Biochemist: The target is the toxin Doc: MAVEYIEPEQALALITKLGLHVRDEGLLFSALARPPAGMFGVDAYPSFEEKAAALISSLAQNHALFDGNKRISLYLTFIFIELNGFTVTFTNDEAFDLVLAVAQSRMDLTEIAQTIAAHIR

The starting binder is a nanobody, numbered sequentially along its chain: QVQLQESGGGLVQPGGSLRLSCAASGFTSSSFPMSWVRQAPGEGREWVSSIFSIEDLTYYADSVKGRFTIARDNVKNTLYLLMDSLKSDDTAVYYCARGASRPRKYTSWGQGTQVTVSS

Backbone model:
């Protein structure tokens, strides 16, 4: 089953709806391009959960917005999950704890992917 | 029980407008992504538009961008598809569904409402 990815227009629309402001579009679009990344027909992030992990970590860490980078990283990741037919089961506290740990580089990609896998159905 | 019931279809001339409705019951529709999907005679199902649970963010198939608008009324637990500038190619049975993924299965479907665009 093919994975559906966030389009730049979707990300920009959400940022506008939230009253946030892009500082560096290149960093934003680079983060959106991480999940589909790969070479020679081989995905850099083979599983859906690894793709979601790449997305949230890139958005939370690369500072593409003047403010709200953690919030946009959660929301775009949850949209990515819904876009692909899953339901997000994180509580607000669980989501906050995840993105804070991710932004502080306290989790590797495998740990982020495992956490996401445990909180989608 | 999750139930979805579409209405508002009909016969319309090219360039005309219609508003489709989808009454949801058995669940809170604003807590889930919701979609419109259509099926023309002899064709497979084609995704039309989705509205996400996150900030009611909307997304459209290229074939309908700029002409169709998905919306929902959370008080009435009802999803809408506002269709403008209708073309003969828009003739189909329109279904609402719980889900947002273009390539993925939807968890619940309505019975559909017929839209016919003909001169």
């Amino acid at each position: 089953m093919a994975v559906e990815y966030i389009e730049p227009e979707q990300a920009l629309a959400l940022i506008t709806k939230l009253g946030l402001h892009v500082r560096d579009e290149g960093l934003l679009f680079s983060a959106l391009a991480r999940p589909p990344a790969g070479m020679f027909g081989v995905d850099a992030y083979p599983s859906f959960e690894e793709k979601a992990a790449a997305l949230i970590s890139s958005l939370a860490q690369n500072h593409a917005l003047f403010d709200g980078n953690k919030r946009i990283s959660l929301y775009l990741t949850f949209i990515f999950i819904e876009l692909n037919g899953f339901t997000v089961t994180f509580t607000n506290d669980e989501a906050f704890d995840l993105v804070l740990a991710v932004a502080q580089s306290r989790m590797d990609l495998t740990e982020i992917a495992q956490t996401i896998a445990a909180h989608i159905r | 029980q999750v139930q979805l019931q579409e209405s508002g279809g009909g016969l319309v001339q090219p360039g005309g407008s219609l508003r489709l409705s989808c009454a949801a019951s058995g669940f809170t529709s604003s807590s889930f992504p919701m979609s419109w999907v259509r099926q023309a005679p002899g064709e497979g199902r084609e995704w039309v538009s989705s509205i996400f649970s996150i900030e009611d963010l909307t997304y459209y198939a290229d074939s309908v961008k700029g002409r169709f608008t998905i919306a929902r009324d959370n008080v009435k637990n009802t999803l809408y598809l506002l269709m403008d500038s209708l073309k003969s190619d828009d003739t189909a049975v329109y279904y609402c569904a719980r889900g947002a993924s273009r390539p993925r299965k939807y968890t619940s479907w309505g019975q559909g409402t017929q839209v016919t665009v003909s001169s």

Where do they meet?

Structural biologist: On a largely helical face of Doc. The binder's CDR2 loop covers a hydrophobic patch including Doc's Leu14, Tyr75, Phe78, Ile79 and Leu83, and hydrogen-bonds to its Glu82. CDR1 also touches that glutamate, while CDR3 reaches Doc's Glu4. All structures and binding outcomes here are computed predictions, not assay results.

Biochemist: With that design as the template, what comes of phenylalanine 52 to isoleucine, serine 53 to tyrosine and serine 101 to glycine?

Structural biologist: This candidate is predicted to be strongly deleterious. In the template, Phe52 rests against Doc's Ile79 and Leu83, Ser53 hydrogen-bonds to its Glu82, and Ser101 to its Leu83 backbone. The candidate has no reliable pose, and the blame cannot be divided.

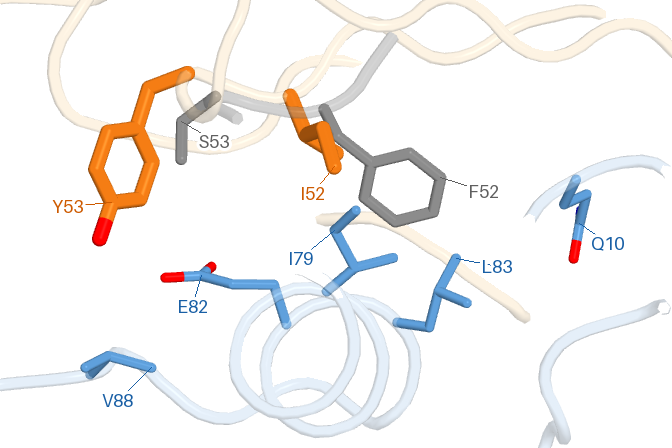
Phenylalanine 52 to isoleucine and serine 53 to tyrosine, with old side chains gray, new ones orange, and Doc's residues, including Ile79, Glu82 and Leu83, blue. Throughout, dashed lines are the polar contacts of just the one model drawn; some don't hold up in repeat predictions, and the text doesn't count them.

Biochemist: What about aspartate 56 to glycine, serine 101 to tyrosine and arginine 104 to leucine?

Structural biologist: Together they are predicted to be highly deleterious. The binder's Asp56 and Arg104 only graze Doc's Lys17 and Met1, respectively. Both charges go, along with the hydrogen-bonding serine, and no clear binding arrangement emerges.

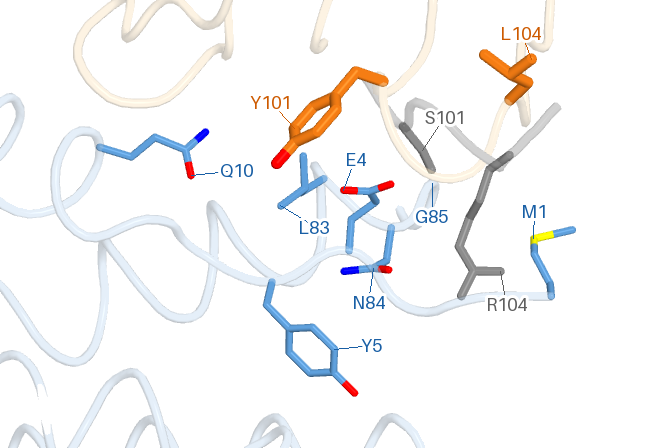
Serine 101 to tyrosine and arginine 104 to leucine, overlaid on the template's pose near Doc's Met1 and Leu83.

Biochemist: And aspartate 56 to tryptophan?

Structural biologist: It is predicted to be strongly deleterious, leaving the binder's placement uncertain. A negative charge near Doc's Lys17 may help, but so faint a contact hardly explains the effect.

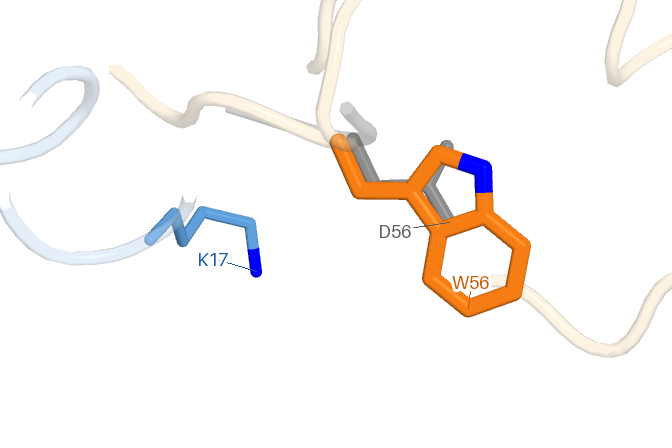
Aspartate 56 to tryptophan, overlaid on the template's pose beside Doc's Lys17.

Biochemist: In CDR3, how does serine 101 to proline fare?

Structural biologist: The prediction is strongly deleterious, with no dependable pose. Proline lacks the hydroxyl that bonds to Doc's Leu83 backbone, and it restricts the loop's shape. Either could matter.

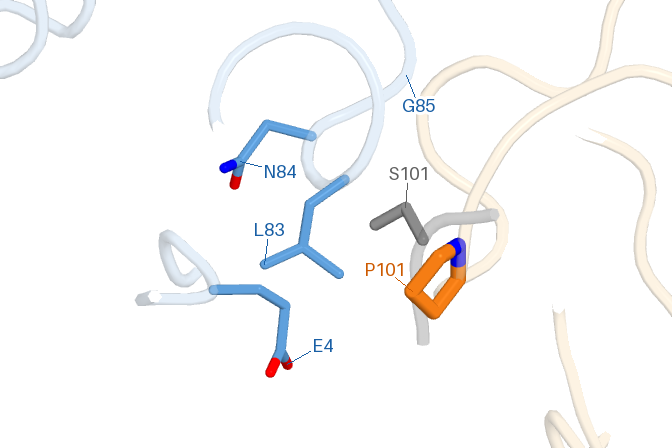
Serine 101 to proline near Doc's Leu83, Asn84 and Gly85.

Biochemist: Take alanine 100 to histidine, serine 101 to lysine and arginine 102 to lysine.

Structural biologist: That combination is predicted to be severely deleterious. The template's Ala100 brushes Doc's Glu82 and Leu83, while Arg102 forms a salt bridge with Doc's Glu4. Lysine preserves that arginine's charge, but both preceding residues grow, and the model is too uncertain to separate these effects.

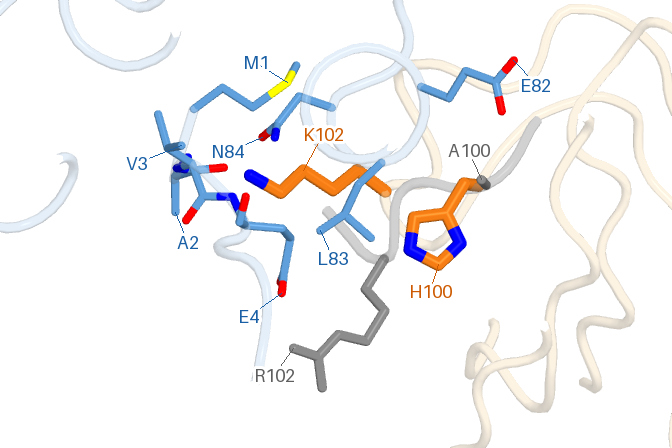
Arginine 102 to lysine and alanine 100 to histidine, overlaid on the template's pose near Doc's Glu4 and Glu82.

Biochemist: What does isoleucine 54 to methionine do in CDR2?

Structural biologist: This mutation is predicted to be strongly deleterious. The isoleucine nestles against Doc's Tyr75, Phe78 and Ile79, whereas methionine yields no trustworthy pose. Both are hydrophobic, so shape or flexibility may be the difference.

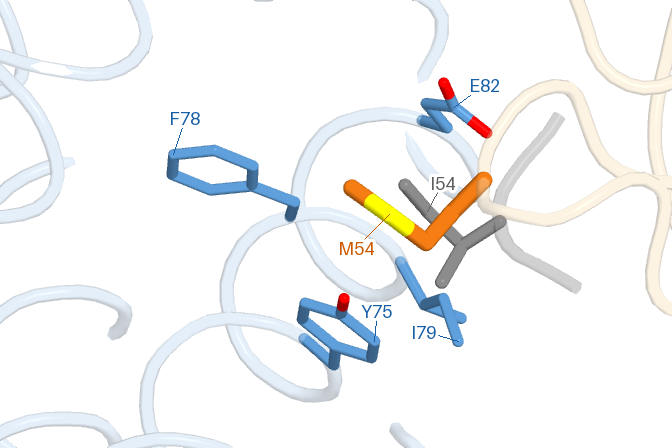
Isoleucine 54 to methionine beside Doc's Tyr75, Phe78 and Ile79.

Biochemist: And serine 53 to methionine?

Structural biologist: It too is predicted to be highly deleterious, and the binder cannot be placed reliably. Serine bonds to Doc's Glu82 through both backbone and hydroxyl. Methionine has no donor to replace that hydroxyl, which plausibly explains the loss.

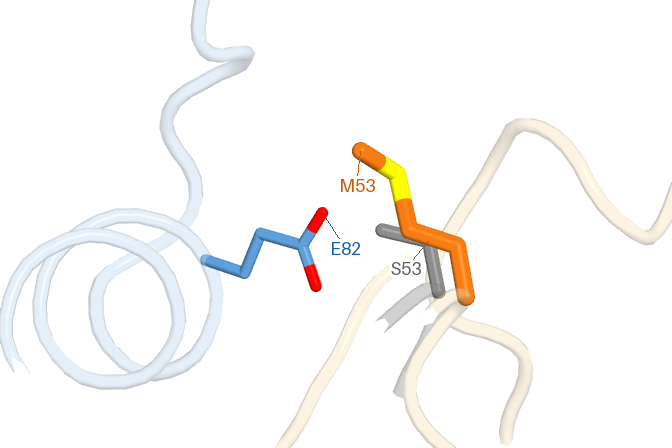
Serine 53 to methionine, overlaid on the template's pose beside Doc's Glu82.

Biochemist: How about aspartate 56 to tryptophan, alanine 100 to leucine and arginine 102 to tyrosine?

Structural biologist: The set is predicted to be strongly deleterious, again without a settled pose. It removes the charge paired with Doc's Glu4, but the tryptophan is damaging alone, so the other mutations cannot be judged.

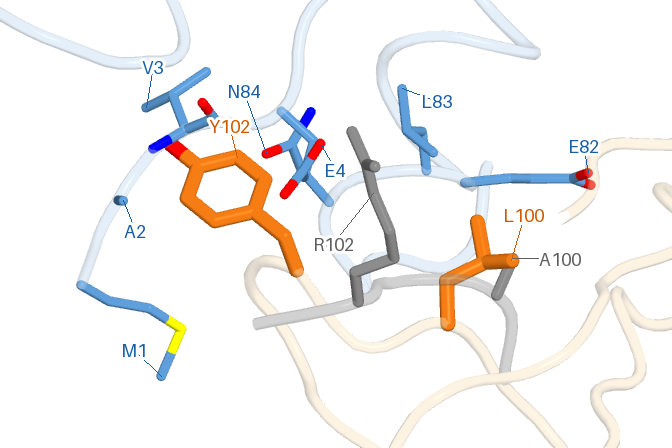
Arginine 102 to tyrosine and alanine 100 to leucine, overlaid on the template's pose near Doc's Glu4 and Glu82.

Biochemist: What about leucine 57 to phenylalanine?

Structural biologist: That is predicted to be neutral. The ring keeps this CDR2 position's contacts with Doc's Ala13 and Leu14 and adds Ile79, while the binder's Arg104 gains a hydrogen bond to Doc's Ala2 backbone. The extra contacts bring no clear advantage, so the template stays.

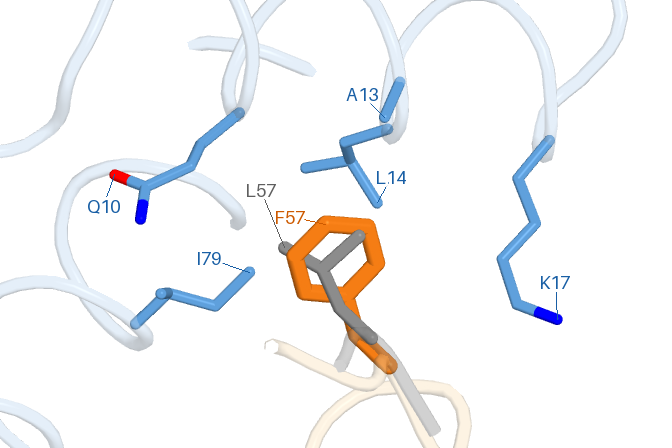
Leucine 57 to phenylalanine among Doc's Ala13, Leu14 and Ile79.

Biochemist: And proline 33 to glycine, in CDR1?

Structural biologist: This one is predicted to be beneficial and becomes the template. Proline leans on Doc's Glu82, which glycine scarcely reaches, and the binder's Tyr59 loses contact with Doc's Gln10. The contacts do not explain the gain, though a freer backbone might.

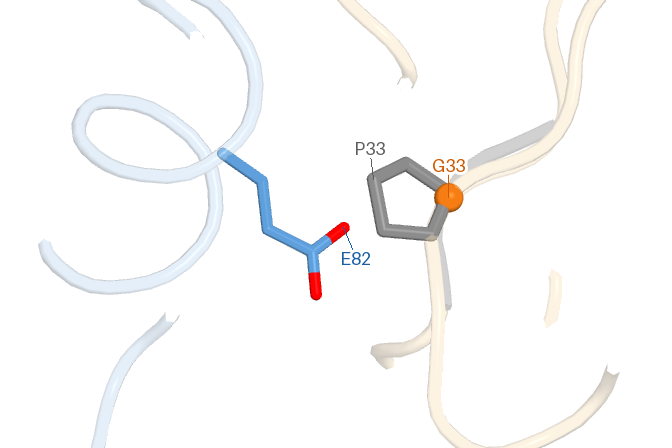
Proline 33 to glycine beside Doc's Glu82.

Biochemist: On that template, what of arginine 102 to tyrosine with proline 103 to valine?

Structural biologist: The pair is predicted to be deleterious. Tyrosine touches Doc's Glu4 and Leu83 but cannot form the salt bridge, and valine loses proline's contact with that glutamate. Either loss may contribute.

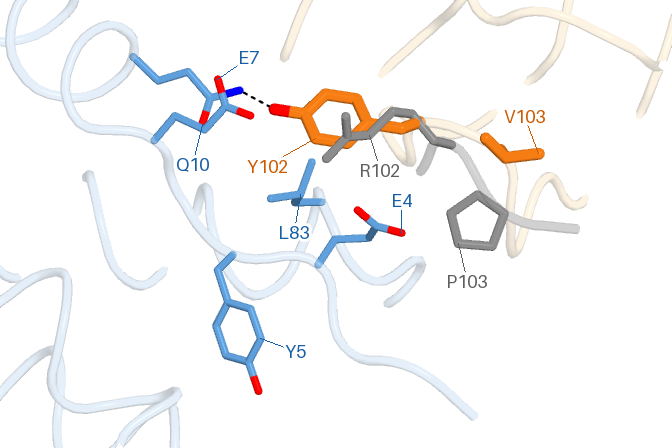
Arginine 102 to tyrosine and proline 103 to valine near Doc's Glu4 and Leu83.

Biochemist: What does phenylalanine 52 to isoleucine do alone?

Structural biologist: It is predicted to be strongly deleterious. In this template the ring spans Doc's Ile79, Glu82 and Leu83. Isoleucine gives no convincing pose, perhaps because it cannot cover that surface.

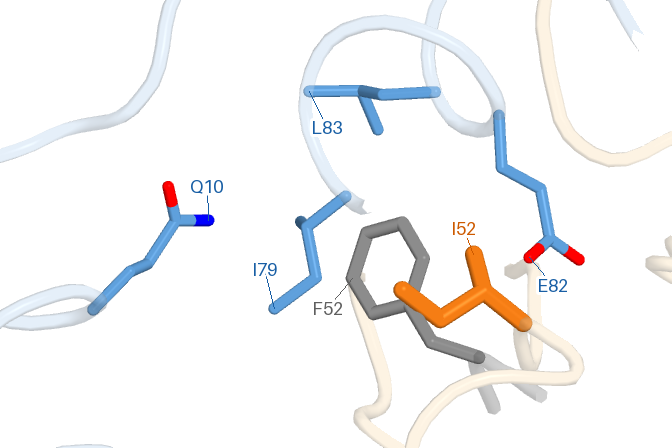
Phenylalanine 52 to isoleucine beside Doc's Ile79, Glu82 and Leu83.

Biochemist: And glycine 33 to asparagine, alanine 100 to lysine and arginine 102 to tyrosine?

Structural biologist: A severely deleterious effect is predicted. Two small residues beside Doc's Glu82 grow, and the charge facing its Glu4 disappears. Crowding is possible, but there is no reliable structure to show it.

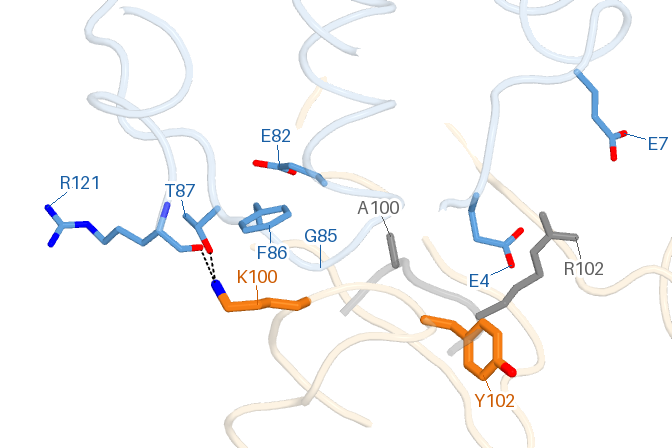
Arginine 102 to tyrosine and alanine 100 to lysine near Doc's Glu4 and Glu82.

Biochemist: How does phenylalanine 52 to leucine fare?

Structural biologist: It is predicted to be strongly deleterious. Leucine still meets Doc's Ile79 and Glu82 but misses Leu83, and the binder's Leu57 leaves Doc's Ala13. Gains elsewhere, including a backbone hydrogen bond from Gly33 to Doc's Glu82, do not compensate. Both aliphatic replacements suggest that the broad aromatic ring matters.

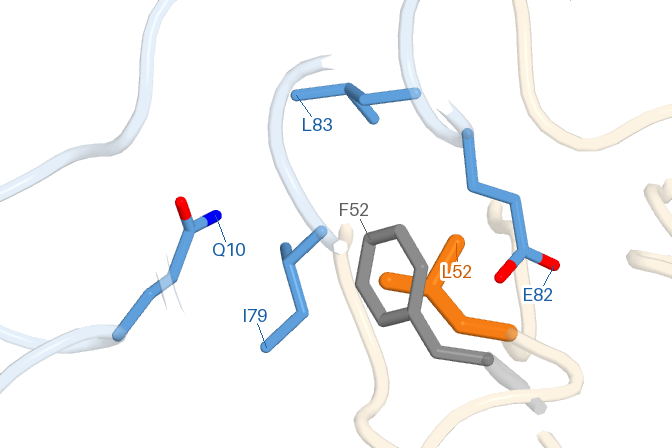
Phenylalanine 52 to leucine beside Doc's Ile79, Glu82 and Leu83.

Biochemist: What about isoleucine 54 to valine with proline 103 to leucine?

Structural biologist: This candidate is predicted to be strongly beneficial, and both mutations enter the template. Valine retains the contacts with Doc's Tyr75, Phe78 and Ile79, probably helped by sharing isoleucine's branched shape. Leucine meets Doc's Ala2 instead of Glu4, and the binder's Phe32 now reaches Doc's Thr87. Neither mutation can be credited alone.

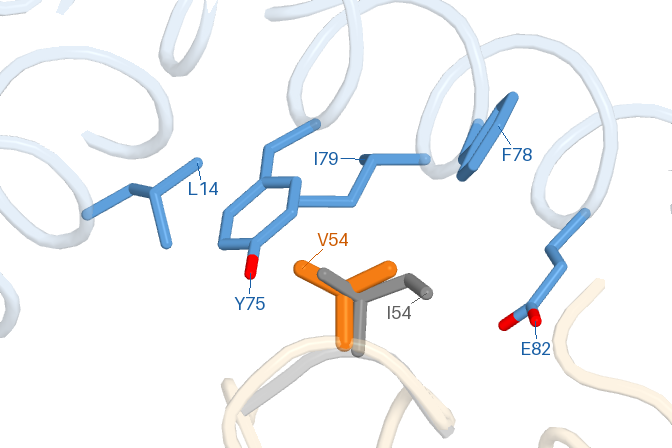
Isoleucine 54 to valine beside Doc's Tyr75, Phe78 and Ile79.

Biochemist: And threonine 28 to proline, arginine 104 to leucine and lysine 105 to arginine?

Structural biologist: They are predicted to be beneficial, and all three join the template. Positions 28 and 104 make no lasting contact before or after. Like lysine, Arg105 lies against Doc's Met1 and bonds to its Ala2 backbone, but packing against Doc's Asn84 becomes a backbone hydrogen bond. Meanwhile the binder's Leu103 leaves that alanine. Arginine's several donors may suit bridging two carbonyls, though its contribution is not isolated.

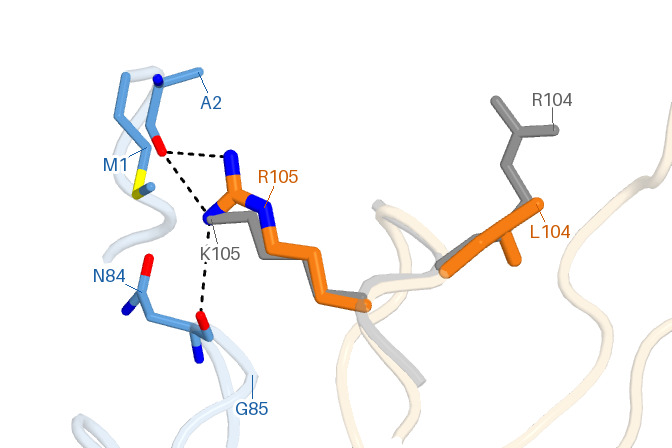
Lysine 105 to arginine and arginine 104 to leucine near Doc's Met1, Ala2 and Asn84.

Biochemist: What comes of alanine 100 to tyrosine?

Structural biologist: It is predicted to be highly deleterious. Alanine simply rests on Doc's Glu82, whereas tyrosine contacts Doc's Ile79, Glu82 and Leu83, hydrogen-bonding to the first two. However, the binder's Phe52 loses Doc's Glu82 and Leu83, and the binder's Ser53 loses its backbone bond to the glutamate. Despite further gains elsewhere, the large ring seems to displace more valuable CDR2 contacts.

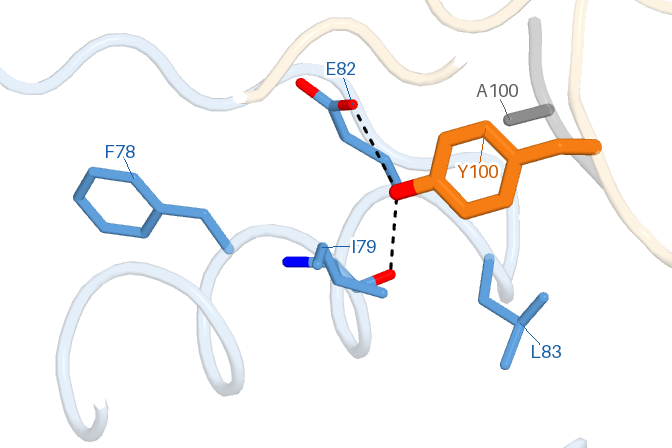
Alanine 100 to tyrosine beside Doc's Ile79, Glu82 and Leu83.

Biochemist: How about valine 54 to tyrosine with tyrosine 59 to methionine?

Structural biologist: The pair is predicted to be neutral, so the template stands. Tyr54 trades Doc's Tyr75 for Glu82, while Met59 keeps Doc's Leu83 and adds Gln10. CDR3 gains hydrogen bonds to Doc's Glu4 and Tyr5 but loses some packing. Position 54 can apparently accept bulk, at least in this pairing.

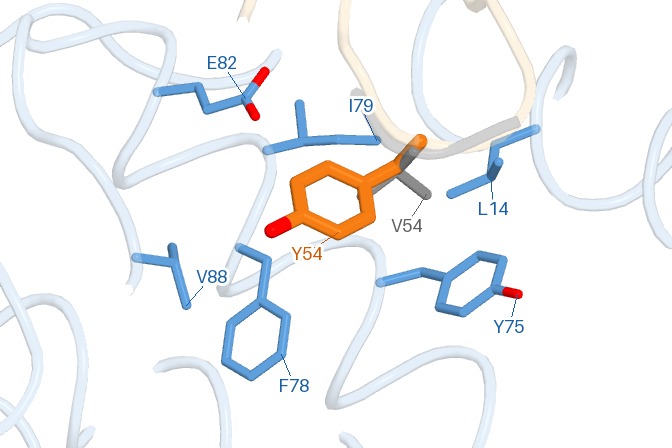
Valine 54 to tyrosine among Doc's Tyr75, Phe78, Ile79 and Glu82.

Biochemist: And serine 101 to proline on the current template?

Structural biologist: Here it is predicted to be deleterious. The serine now only skims Doc, while proline sits against Doc's Leu83, Asn84 and Gly85. The binder's Arg102 exchanges packing on Doc's Glu4 for a backbone hydrogen bond, and the binder's Lys65 gains a salt bridge to Doc's Glu9. Since proline hurts in both templates, backbone restriction is a plausible cause.

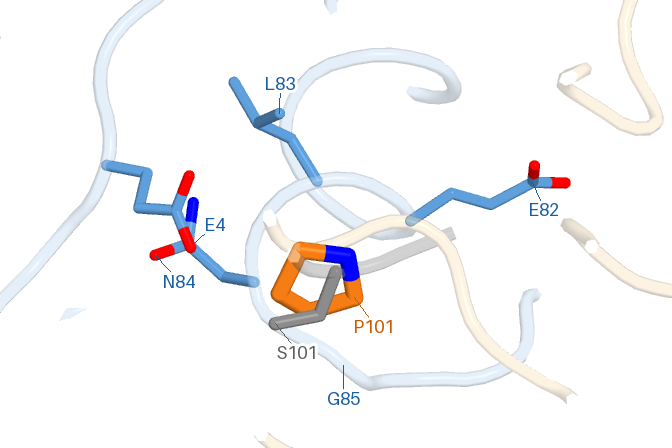
Serine 101 to proline near Doc's Glu4, Leu83, Asn84 and Gly85.

Biochemist: Which design is best overall?

Structural biologist: The template carrying Pro28, Gly33, Val54, Leu103, Leu104 and Arg105. Together these are predicted to be strongly beneficial relative to the start, with a confidently modelled interface. Its sequence is: QVQLQESGGGLVQPGGSLRLSCAASGFPSSSFGMSWVRQAPGEGREWVSSIFSVEDLTYYADSVKGRFTIARDNVKNTLYLLMDSLKSDDTAVYYCARGASRLLRYTSWGQGTQVTVSS

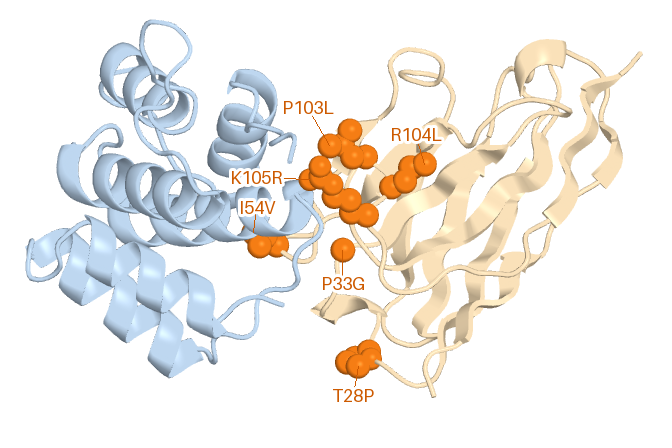
The whole final complex, with Doc pale blue, the binder pale orange, and side chains that differ from the start as orange spheres.

Biochemist: So what does Doc want from a binder?

Structural biologist: In CDR2, the predictions favor aromatic Phe52 over Doc's Ile79 and Leu83, and small, polar Ser53 bonding to Doc's Glu82. Branched, hydrophobic Val54 suits the patch around Doc's Phe78, and leucine or phenylalanine at 57 covers Doc's Ala13 and Leu14. In CDR3, they favor a small residue at 100, positive Arg102 facing Doc's Glu4, and Arg105 donating hydrogen bonds to Doc's backbone, though the evidence for both arginines comes from combined mutations. Glycine is preferred over proline at binder position 33.

They argue against aliphatic replacements at 52, methionine at 53 or 54, tryptophan at 56, proline at 101, and bulk at 100, where added contacts can come at CDR2's expense.